The target is a TIGR00153 family protein from Bacillota, possibly a single domain of it: MARVKDSYYFETFVECADYSLQAAKLLKEIMTDYDSTMIGENTKKIHFIEHQGDQVKHNLTKVLARAFITPFDREDIAELSQKIDTMTDSIESVGMRLYTNNIKKIRPDALPVISLLINAVEDVKTLLKEMPNFKRNTAFKDLIIRVNSVEEEADKLFIENMHRLSVEESDPMNVLMWRDIYNALERSVDACEYVADTVEMVVLKNS

The starting binder is a nanobody (VHH): DVQLVESGGGLVQPGGSLRLSCAASESIFSNSIMAWYRQGPGEQRELVAVISVEGTTSYADSVKGRFTISRDNAKNMVYLLMSNLRPEDTAVYYCNRDPSRPWGQGTQVTVSS

In silico complex, binder last:
């Protein structure tokens, strides 16, 4: 059996993050022109994207199990691939919770958070793309800083949105439902930061 | 109910190309996430490609790199450009936004060895 090239692992990380980006972009479209009668079907389309990413990760796990030589610690490869998969799962969860909470209207203050999420996923994808060249690329630190900055901004919006929800919304069921949505959005941005943190740790261990 | 008309199928050699079209009787498809599905002999219908209103696309692994989904919202049309066709791509192809609603007749694609 031919040895898998080191580029396979890095290209696979980027491919998995691209599914996260596809899912996030679709989620934004669903929430922007929201049709509550289609949310069930539209969450199945987000799931289709998540499933494609899961299949790519599954194949990487099989290759990793049989590999003699890897570009860095095999446990770190497995962890990074899992963190990227969690990023996609978290995005899908937002769509799923729109369905399970039977959300009829999207609160406008959720849309800036989705836009930040897309930015975070794009930065993570770029970070993963630059990972093989971390010794030569001084912009690597700047990419990590950008992901952290996006997460910081998202956390600020989360606090503002939660406060506004509590002040403006008189129906306790609507408060409960929208707290669930805001938390799911926040977790999705957090998942991007966790990928970036993992990449930073791998780079430090291999510097 | 919206009527769906798939067309562009046919008999093609392995490695060949086809362009499928999906026309809807109403403009609702210009505001919907659309998908192509296929059903091979004795198989369940499977989702093959998805396209959002703004053009975000996703593909089943079995067709990625070979198939391209596109749309023309002004014409209320969705397309599937199929390249490097293989015998296992032989199926009836359907477009839809909501599988719980009526399907069109589909268009037969046959890739003969």
């Amino acid at each position: 059996m031919a040895r898998v090239k080191d580029s396979y692992y890095f290209e696979t990380f980027v491919e998995c993050a691209d599914y996260s980006l596809q899912a996030a972009k679709l989620l934004k479209e669903i929430m922007t022109d929201y049709d509550s009668t289609m949310i069930g079907e539209n969450t199945k389309k987000i799931h289709f994207i998540e499933h494609q990413g899961d299949q790519v990760k599954h194949n990487l796990t099989k290759v990793l199990a049989r590999a003699f030589i890897t570009p860095f610690d095999r446990e770190d490869i497995a962890e990074l691939s899992q963190k990227i998969d969690t990023m996609t799962d978290s995005i899908e969860s937002v769509g799923m919770r729109l369905y399970t909470n039977n959300i009829k209207k999207i609160r406008p203050d959720a849309l800036p958070v989705i836009s930040l999420l897309i930015n975070a996923v794009e930065d993570v994808k770029t970070l993963l793309k630059e990972m093989p060249n971390f010794k030569r690329n001084t912009a690597f630190k700047d990419l990590i800083i950008r992901v952290n900055s996006v997460e910081e901004e998202a956390d600020k919006l989360f606090i503002e949105n939660m406060h506004r929800l509590s002040v403006e919304e008189s129906d306790p069921m609507n408060v409960l439902m929208w707290r669930d949505i805001y938390n799911a959005l926040e977790r999705s941005v957090d998942a991007c930061e966790y990928v970036a943190d993992t990449v930073e740790m791998v780079v430090l261990k291999n510097s | 109910d919206v009527q769906l008309v798939e067309s562009g199928g046919g008999l093609v050699q392995p490695g060949g190309s086809l362009r499928l079209s999906c026309a809807a009787s109403e403009s609702i498809f210009s505001n919907s996430i659309m998908a192509w599905y296929r059903q091979g002999p004795g198989e369940q219908r499977e989702l093959v490609a998805v396209i959002s209103v703004e053009g975000t696309t996703s593909y089943a692994d079995s067709v990625k790199g070979r198939f391209t989904i596109s749309r023309d919202n002004a014409k209320n049309m969705v397309y599937l450009l199929m390249s490097n066709l293989r015998p296992e791509d032989t199926a009836v192809y359907y477009c839809n936004r909501d599988p719980s609603r009526p399907w069109g007749q589909g268009t037969q694609v046959t890739v003969s060895s």

The site lies on the target's helices, where Leu26, Ile30, Met38, Phe48 and Ile49 offer nonpolar surface among charged residues such as Glu29, Glu41 and Lys45. The binder meets it with all three CDR loops and part of its framework. Numbering is sequential along each chain, rather than by an antibody scheme. All structures and changes in binding described here are computed, not measured.

## Step 1: Positions 56 and 59

The binder first receives Thr56Ile/Tyr59Asn in CDR2. Thr56 rests on target Gln22, while Tyr59 only grazes Phe48 and Gln52. With this variant, binding is expected to increase greatly, and both substitutions are carried forward.

Ile56 keeps Gln22 and also reaches Lys25, whereas Asn59 remains peripheral. Added nonpolar contact with the lysine's long side chain may explain the gain, although neither substitution is tested alone.

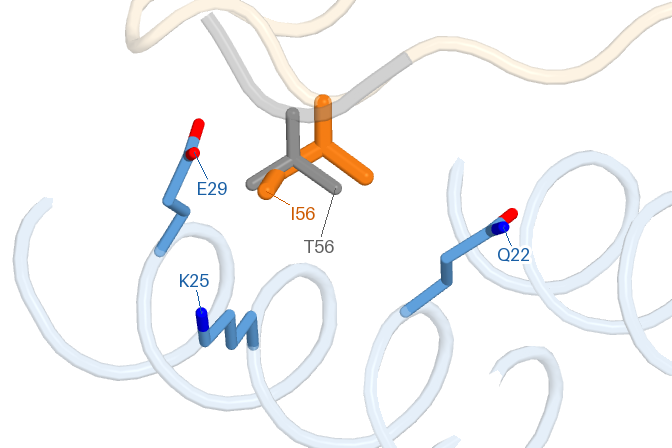
Thr56Ile beside target Gln22, Lys25 and Glu29, with the old side chain gray, the new one orange and target residues blue. Each close-up shows one of several predicted models, with close polar atoms joined by dashes; the discussion ignores those that don't recur across predictions.

## Step 2: Positions 54 and 97

In Glu54Trp/Arg97Asn, binder Glu54 starts against the like-charged target Glu29, and Arg97 touches Met38 and has a backbone hydrogen bond with Lys45. So edited, the binder is predicted to bind much less strongly.

No reliable pose emerges. The bulky indole or the shortened residue 97 could be responsible.

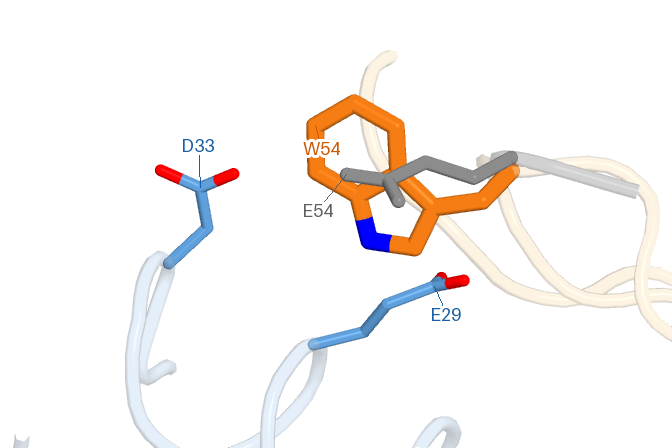
Glu54Trp laid onto the earlier pose, near target Glu29 and Asp33.

## Step 3: Positions 52 and 99

Ser52Thr/Pro99Leu replaces a binder serine that hydrogen-bonds to target Glu29 and a proline lying against Glu41. In the prediction, this variant seems to bind far less strongly than the best design so far.

Its placement is uncertain. Both substitutions add bulk beside acidic residues, but their effects cannot be separated.

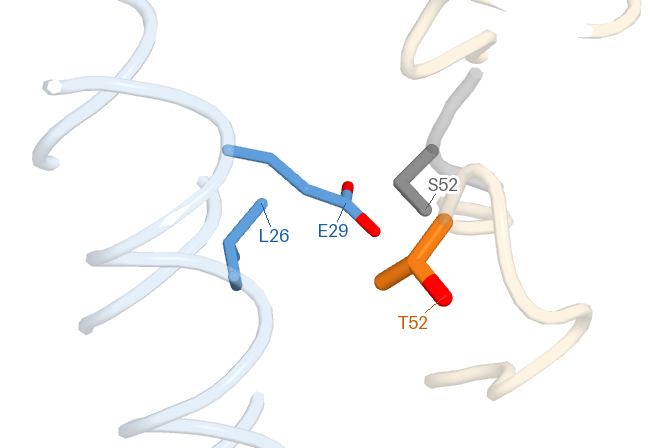
Ser52Thr near target Leu26 and Glu29.

## Step 4: Position 99

Pro99Thr changes only the CDR3 proline that contacts target Glu41. The thing to know is that it strengthens the predicted interaction, and it is retained.

Thr99 preserves that contact and adds hydrogen bonds to Glu41 and Lys44, plus a backbone bond with Glu41. Unlike proline, threonine offers a backbone NH and a hydroxyl that can both donate and accept, which plausibly suits these oppositely charged neighbors.

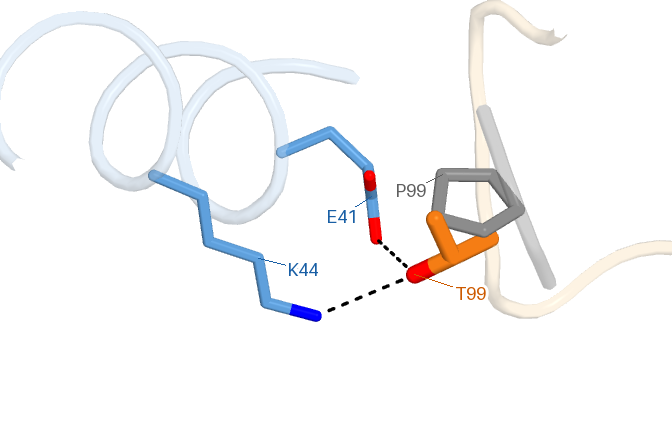
Pro99Thr with target Glu41 and Lys44.

## Step 5: Position 33

Ile33Leu alters the CDR1 residue nestled among target Leu26, Ile30, Asn42 and Lys45. Per the model, it probably impairs recognition severely.

No dependable complex is obtained. Leucine matches isoleucine in size but branches farther from the backbone, so shape may matter here.

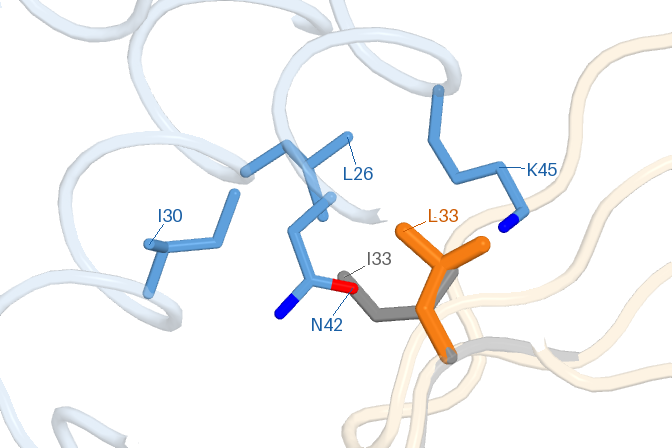
Ile33Leu laid onto the earlier pose, among target Leu26, Ile30, Asn42 and Lys45.

## Step 6: Positions 33 and 54

Ile33Leu/Glu54Asp combines that substitution with a shortening of binder Glu54, which leans on target Glu29 and bonds to it through the backbone. Binding is expected to fall far below that of the best design so far.

The pose is again unresolved. Since Leu33 alone does comparable damage, little can be inferred about Asp54.

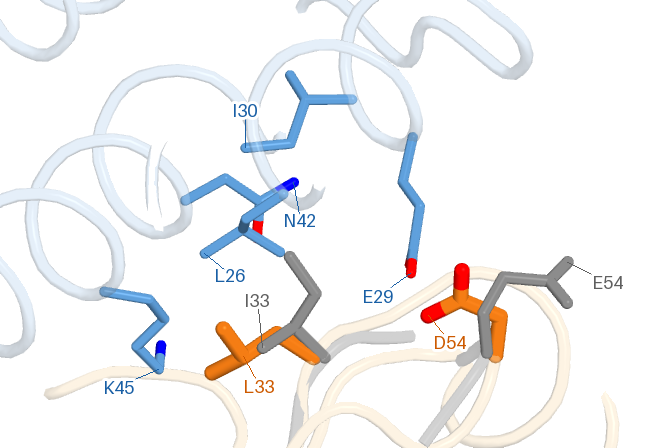
Ile33Leu/Glu54Asp laid onto the earlier pose, with target Leu26, Glu29, Ile30, Asn42 and Lys45.

## Step 7: Positions 33 and 52

Ile33Tyr/Ser52Asn changes the binder residue seated at target Leu26 and Ile30, along with the serine bonded to Glu29. The edited binder is predicted to bind much more weakly.

It adopts a different pose: Tyr33 meets target Leu111 and Pro112 and hydrogen-bonds to Ser115, while Asn52 brushes Ile106, Pro108 and Leu111. The larger side chains may not fit the original site.

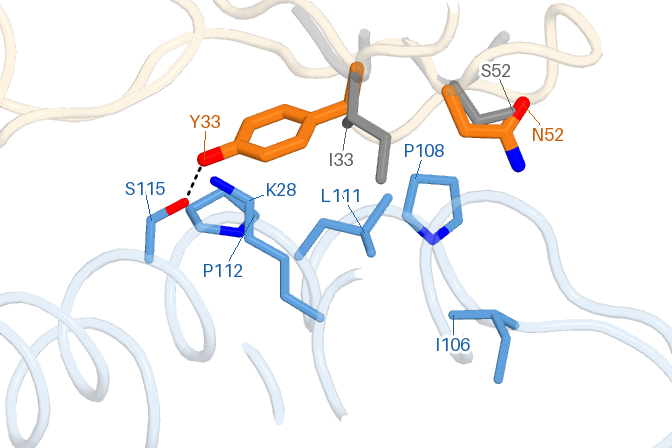
Ile33Tyr/Ser52Asn near target Ile106, Pro108, Leu111, Pro112 and Ser115, with the old binder laid onto the new pose.

## Step 8: Positions 56 and 99

Before Ile56Asn/Thr99Ser, binder Ile56 covers target Gln22 and Lys25, and Thr99 bonds to Glu41 and Lys44. The modelled variant appears to bind far less strongly.

No convincing pose is found. Serine keeps the hydroxyl, so the cause may be its missing methyl group or the loss of nonpolar surface at 56.

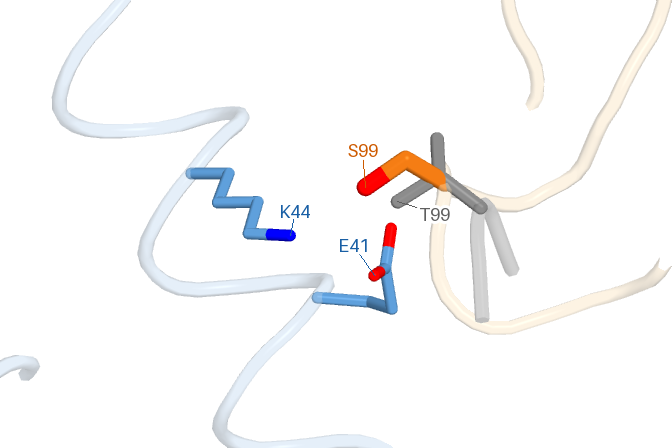
Thr99Ser laid onto the earlier pose, beside target Glu41 and Lys44.

## Step 9: Position 58

Ser58Val replaces a CDR2 serine that at this stage touches target Phe48. This substitution strengthens the predicted interaction and joins the best design so far.

Val58 contacts Gln22 and Ile49 as well as Phe48. Better filling of this largely nonpolar patch apparently outweighs the loss of binder Arg97's backbone bond with Lys45.

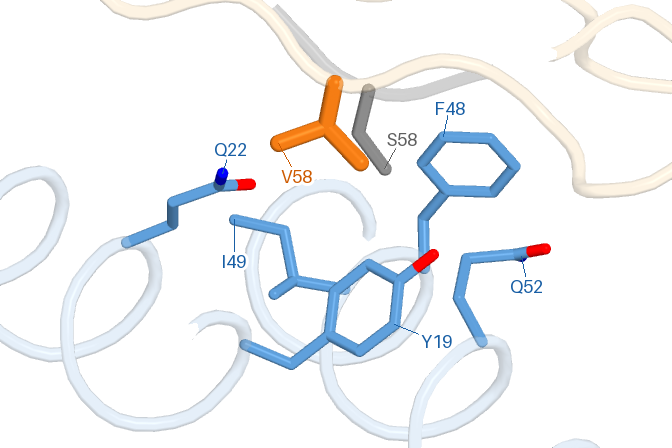
Ser58Val among target Tyr19, Gln22, Phe48, Ile49 and Gln52.

## Step 10: Positions 33 and 98

Ile33Leu/Asp98Val pairs the CDR1 substitution at target Leu26 and Ile30 with replacement of binder Asp98, which touches Met38 near the like-charged Glu41. According to the model, recognition probably suffers greatly.

The binder shifts, bringing Leu33 to target Lys25 and Glu29, and Val98 to Leu26 and Lys45. Binder Glu54 gains a salt bridge with Lys25, but Ser52 and Val53 lose their hydrogen bonds to Glu29. The new contacts seem a poor exchange.

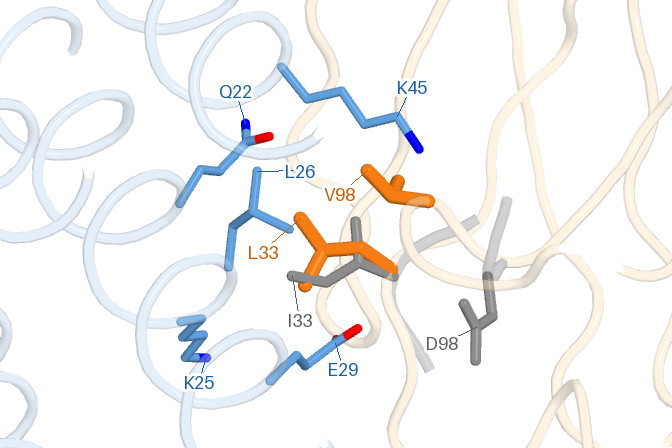
Ile33Leu/Asp98Val near target Gln22, Lys25, Leu26, Glu29 and Lys45, with the old binder laid onto the new pose.

## Step 11: Positions 33 and 54

Ile33Leu/Glu54Asp is now applied with Val58 present. Binder Ile33 still occupies its site by target Leu26 and Ile30, and Glu54 adjoins Glu29. Binding is expected to decrease sharply.

The variant has no trustworthy pose, suggesting that better packing at 58 cannot compensate.

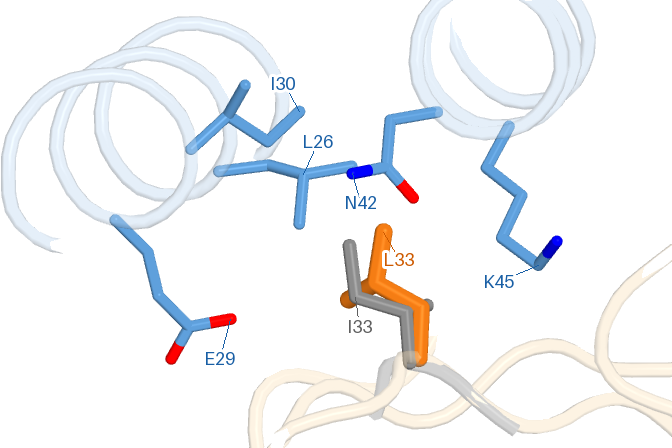
Ile33Leu with target Leu26, Glu29, Ile30, Asn42 and Lys45.

## Step 12: Position 98

Asp98Ser removes the binder carboxylate lying by target Met38 and Glu41. With this substitution, the binder is predicted to bind much less strongly.

Ser98 touches Glu41 but leaves Met38, and binder Arg97 regains its backbone bond with Lys45. Relieving a like-charge pairing would ordinarily help. The lost methionine contact may matter, but the contacts do not fully explain so large a drop.

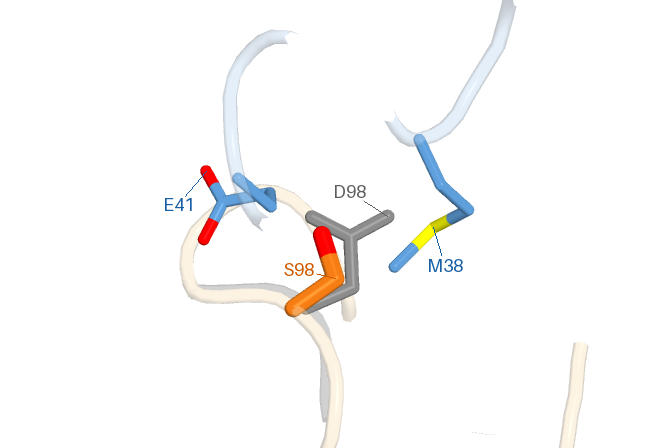
Asp98Ser beside target Met38 and Glu41.

## Step 13: Position 98

Asp98Val, alone this time, puts a nonpolar group in place of the same aspartate at target Met38. In the model, it seems to bind far more weakly than the best design so far.

The pose slides. Val98 meets target Lys45 and forms a backbone bond with it, while binder Ile33 trades Ile30 and Asn42 for Lys25 and Glu29. Both replacements at 98 lose Met38, so aspartate may help seat CDR3.

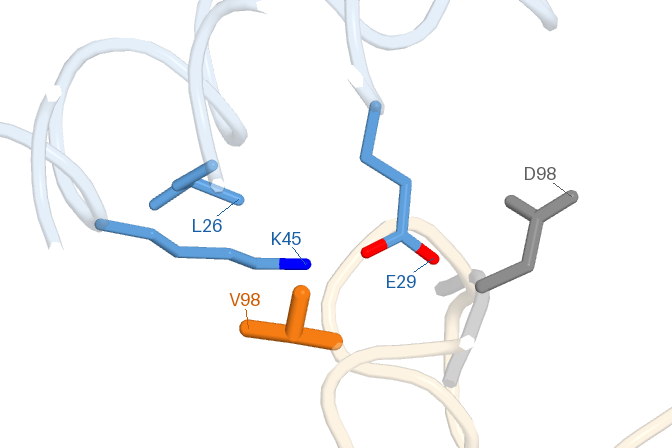
Asp98Val near target Leu26, Glu29 and Lys45, with the old binder laid onto the new pose.

## Step 14: Positions 56 and 58

Ile56Leu/Val58Asp changes binder Ile56, now against target Lys25, and Val58, against Gln22, Phe48 and Ile49. The pair greatly weakens the predicted interaction.

The binder cannot be placed with confidence. Burying a carboxylate against phenylalanine and isoleucine is probably costly, though Leu56 may contribute.

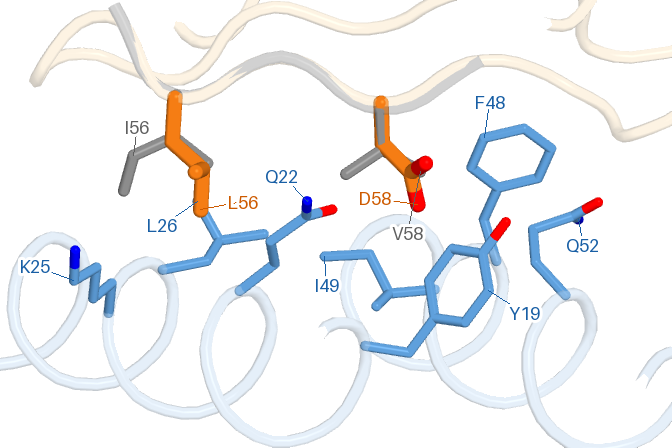
Ile56Leu/Val58Asp laid onto the earlier pose, near target Gln22, Lys25, Phe48 and Ile49.

## Step 15: Position 33

Ile33Leu is tried alone in the Val58 design, where the binder's isoleucine contacts target Leu26, Ile30, Asn42 and Lys45. Per the model, it probably impairs recognition badly.

Leu33 keeps Leu26 and Lys45 but misses Ile30 and Asn42. Binder Thr99 also loses its packing against Glu41, although Arg97 recovers its bond with Lys45. This supports the inference that the site favors isoleucine's shape.

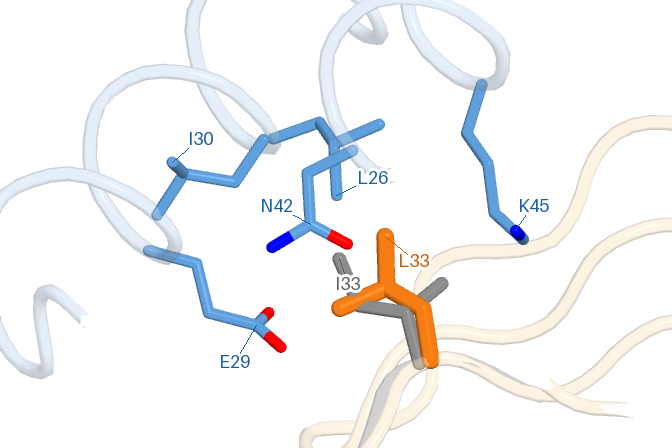
Ile33Leu among target Leu26, Glu29, Ile30, Asn42 and Lys45.

## Step 16: Position 99

Thr99Arg replaces the binder threonine that hydrogen-bonds to target Glu41 and Lys44. For this variant, binding is expected to decrease steeply.

Arg99 forms a salt bridge with Glu41 and keeps the backbone bond, but brings positive charge close to Lys44. Binder Val58 also loses Gln22. A charge that suits one neighbor probably repels the other.

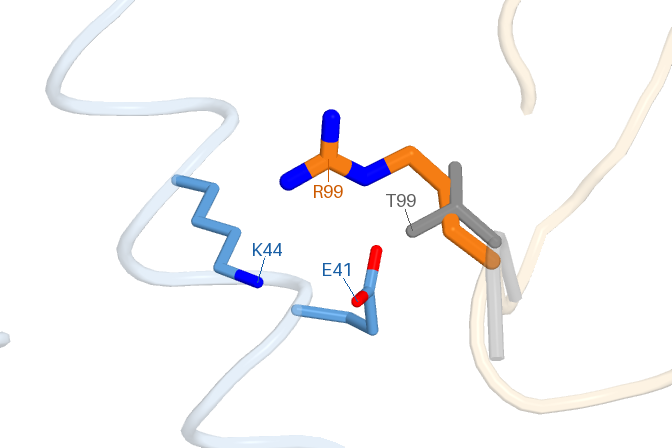
Thr99Arg with target Glu41 and Lys44.

## Step 17: Position 99

Thr99Val exchanges the binder's hydroxyl at target Glu41 and Lys44 for a methyl group. So edited, the binder is predicted to bind less strongly.

Val99 still lies against Glu41 but makes none of the hydrogen bonds. Because the two residues are nearly identical in shape, threonine's advantage likely comes from its hydroxyl.

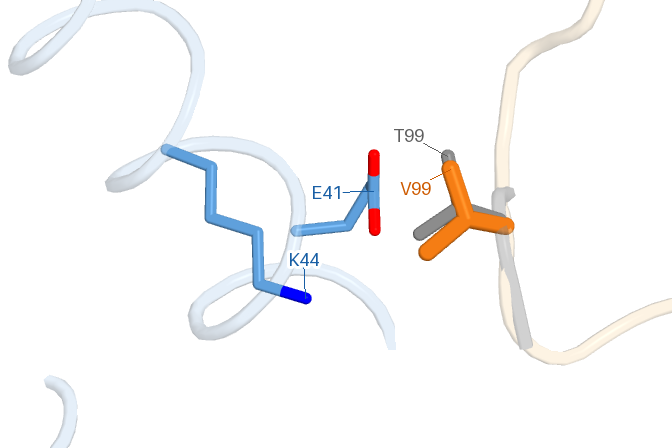
Thr99Val with target Glu41 and Lys44.

## What the target asks of a binder

The best design overall carries Thr56Ile/Ser58Val/Tyr59Asn/Pro99Thr. It has a confidently modelled interface and is predicted to bind far more strongly than the starting nanobody.

Its sequence is: DVQLVESGGGLVQPGGSLRLSCAASESIFSNSIMAWYRQGPGEQRELVAVISVEGITVNADSVKGRFTISRDNAKNMVYLLMSNLRPEDTAVYYCNRDTSRPWGQGTQVTVSS

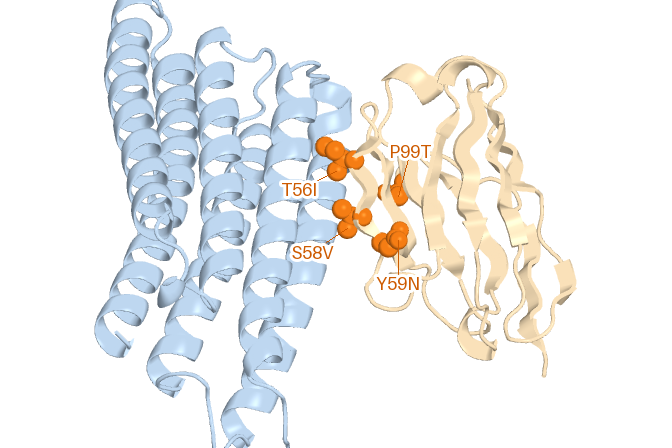
The whole final complex, with the target pale blue, the binder pale orange and side chains that differ from the start as orange spheres.

The predictions favor branched nonpolar side chains on the binder: isoleucine at 33 for target Leu26 and Ile30, valine at 58 for Phe48 and Ile49, and probably isoleucine at 56 for Lys25. In CDR3, they favor aspartate at 98 beside Met38, despite the nearby Glu41, and a small, neutral hydrogen-bonding threonine at 99 for Glu41 and Lys44.

The favored design also keeps the hydrogen bonds from binder residues 52 to 54 to target Glu29. In its framework, Leu47 and Ala60 rest on target Phe48 and Lys64 pairs with Glu15, although these positions go untested.

The predictions argue against leucine at 33, serine or valine at 98, and arginine or valine at 99. Larger residues at 33, 52 or 54 and a charge at 58 also look unfavorable, but that evidence comes only from paired substitutions.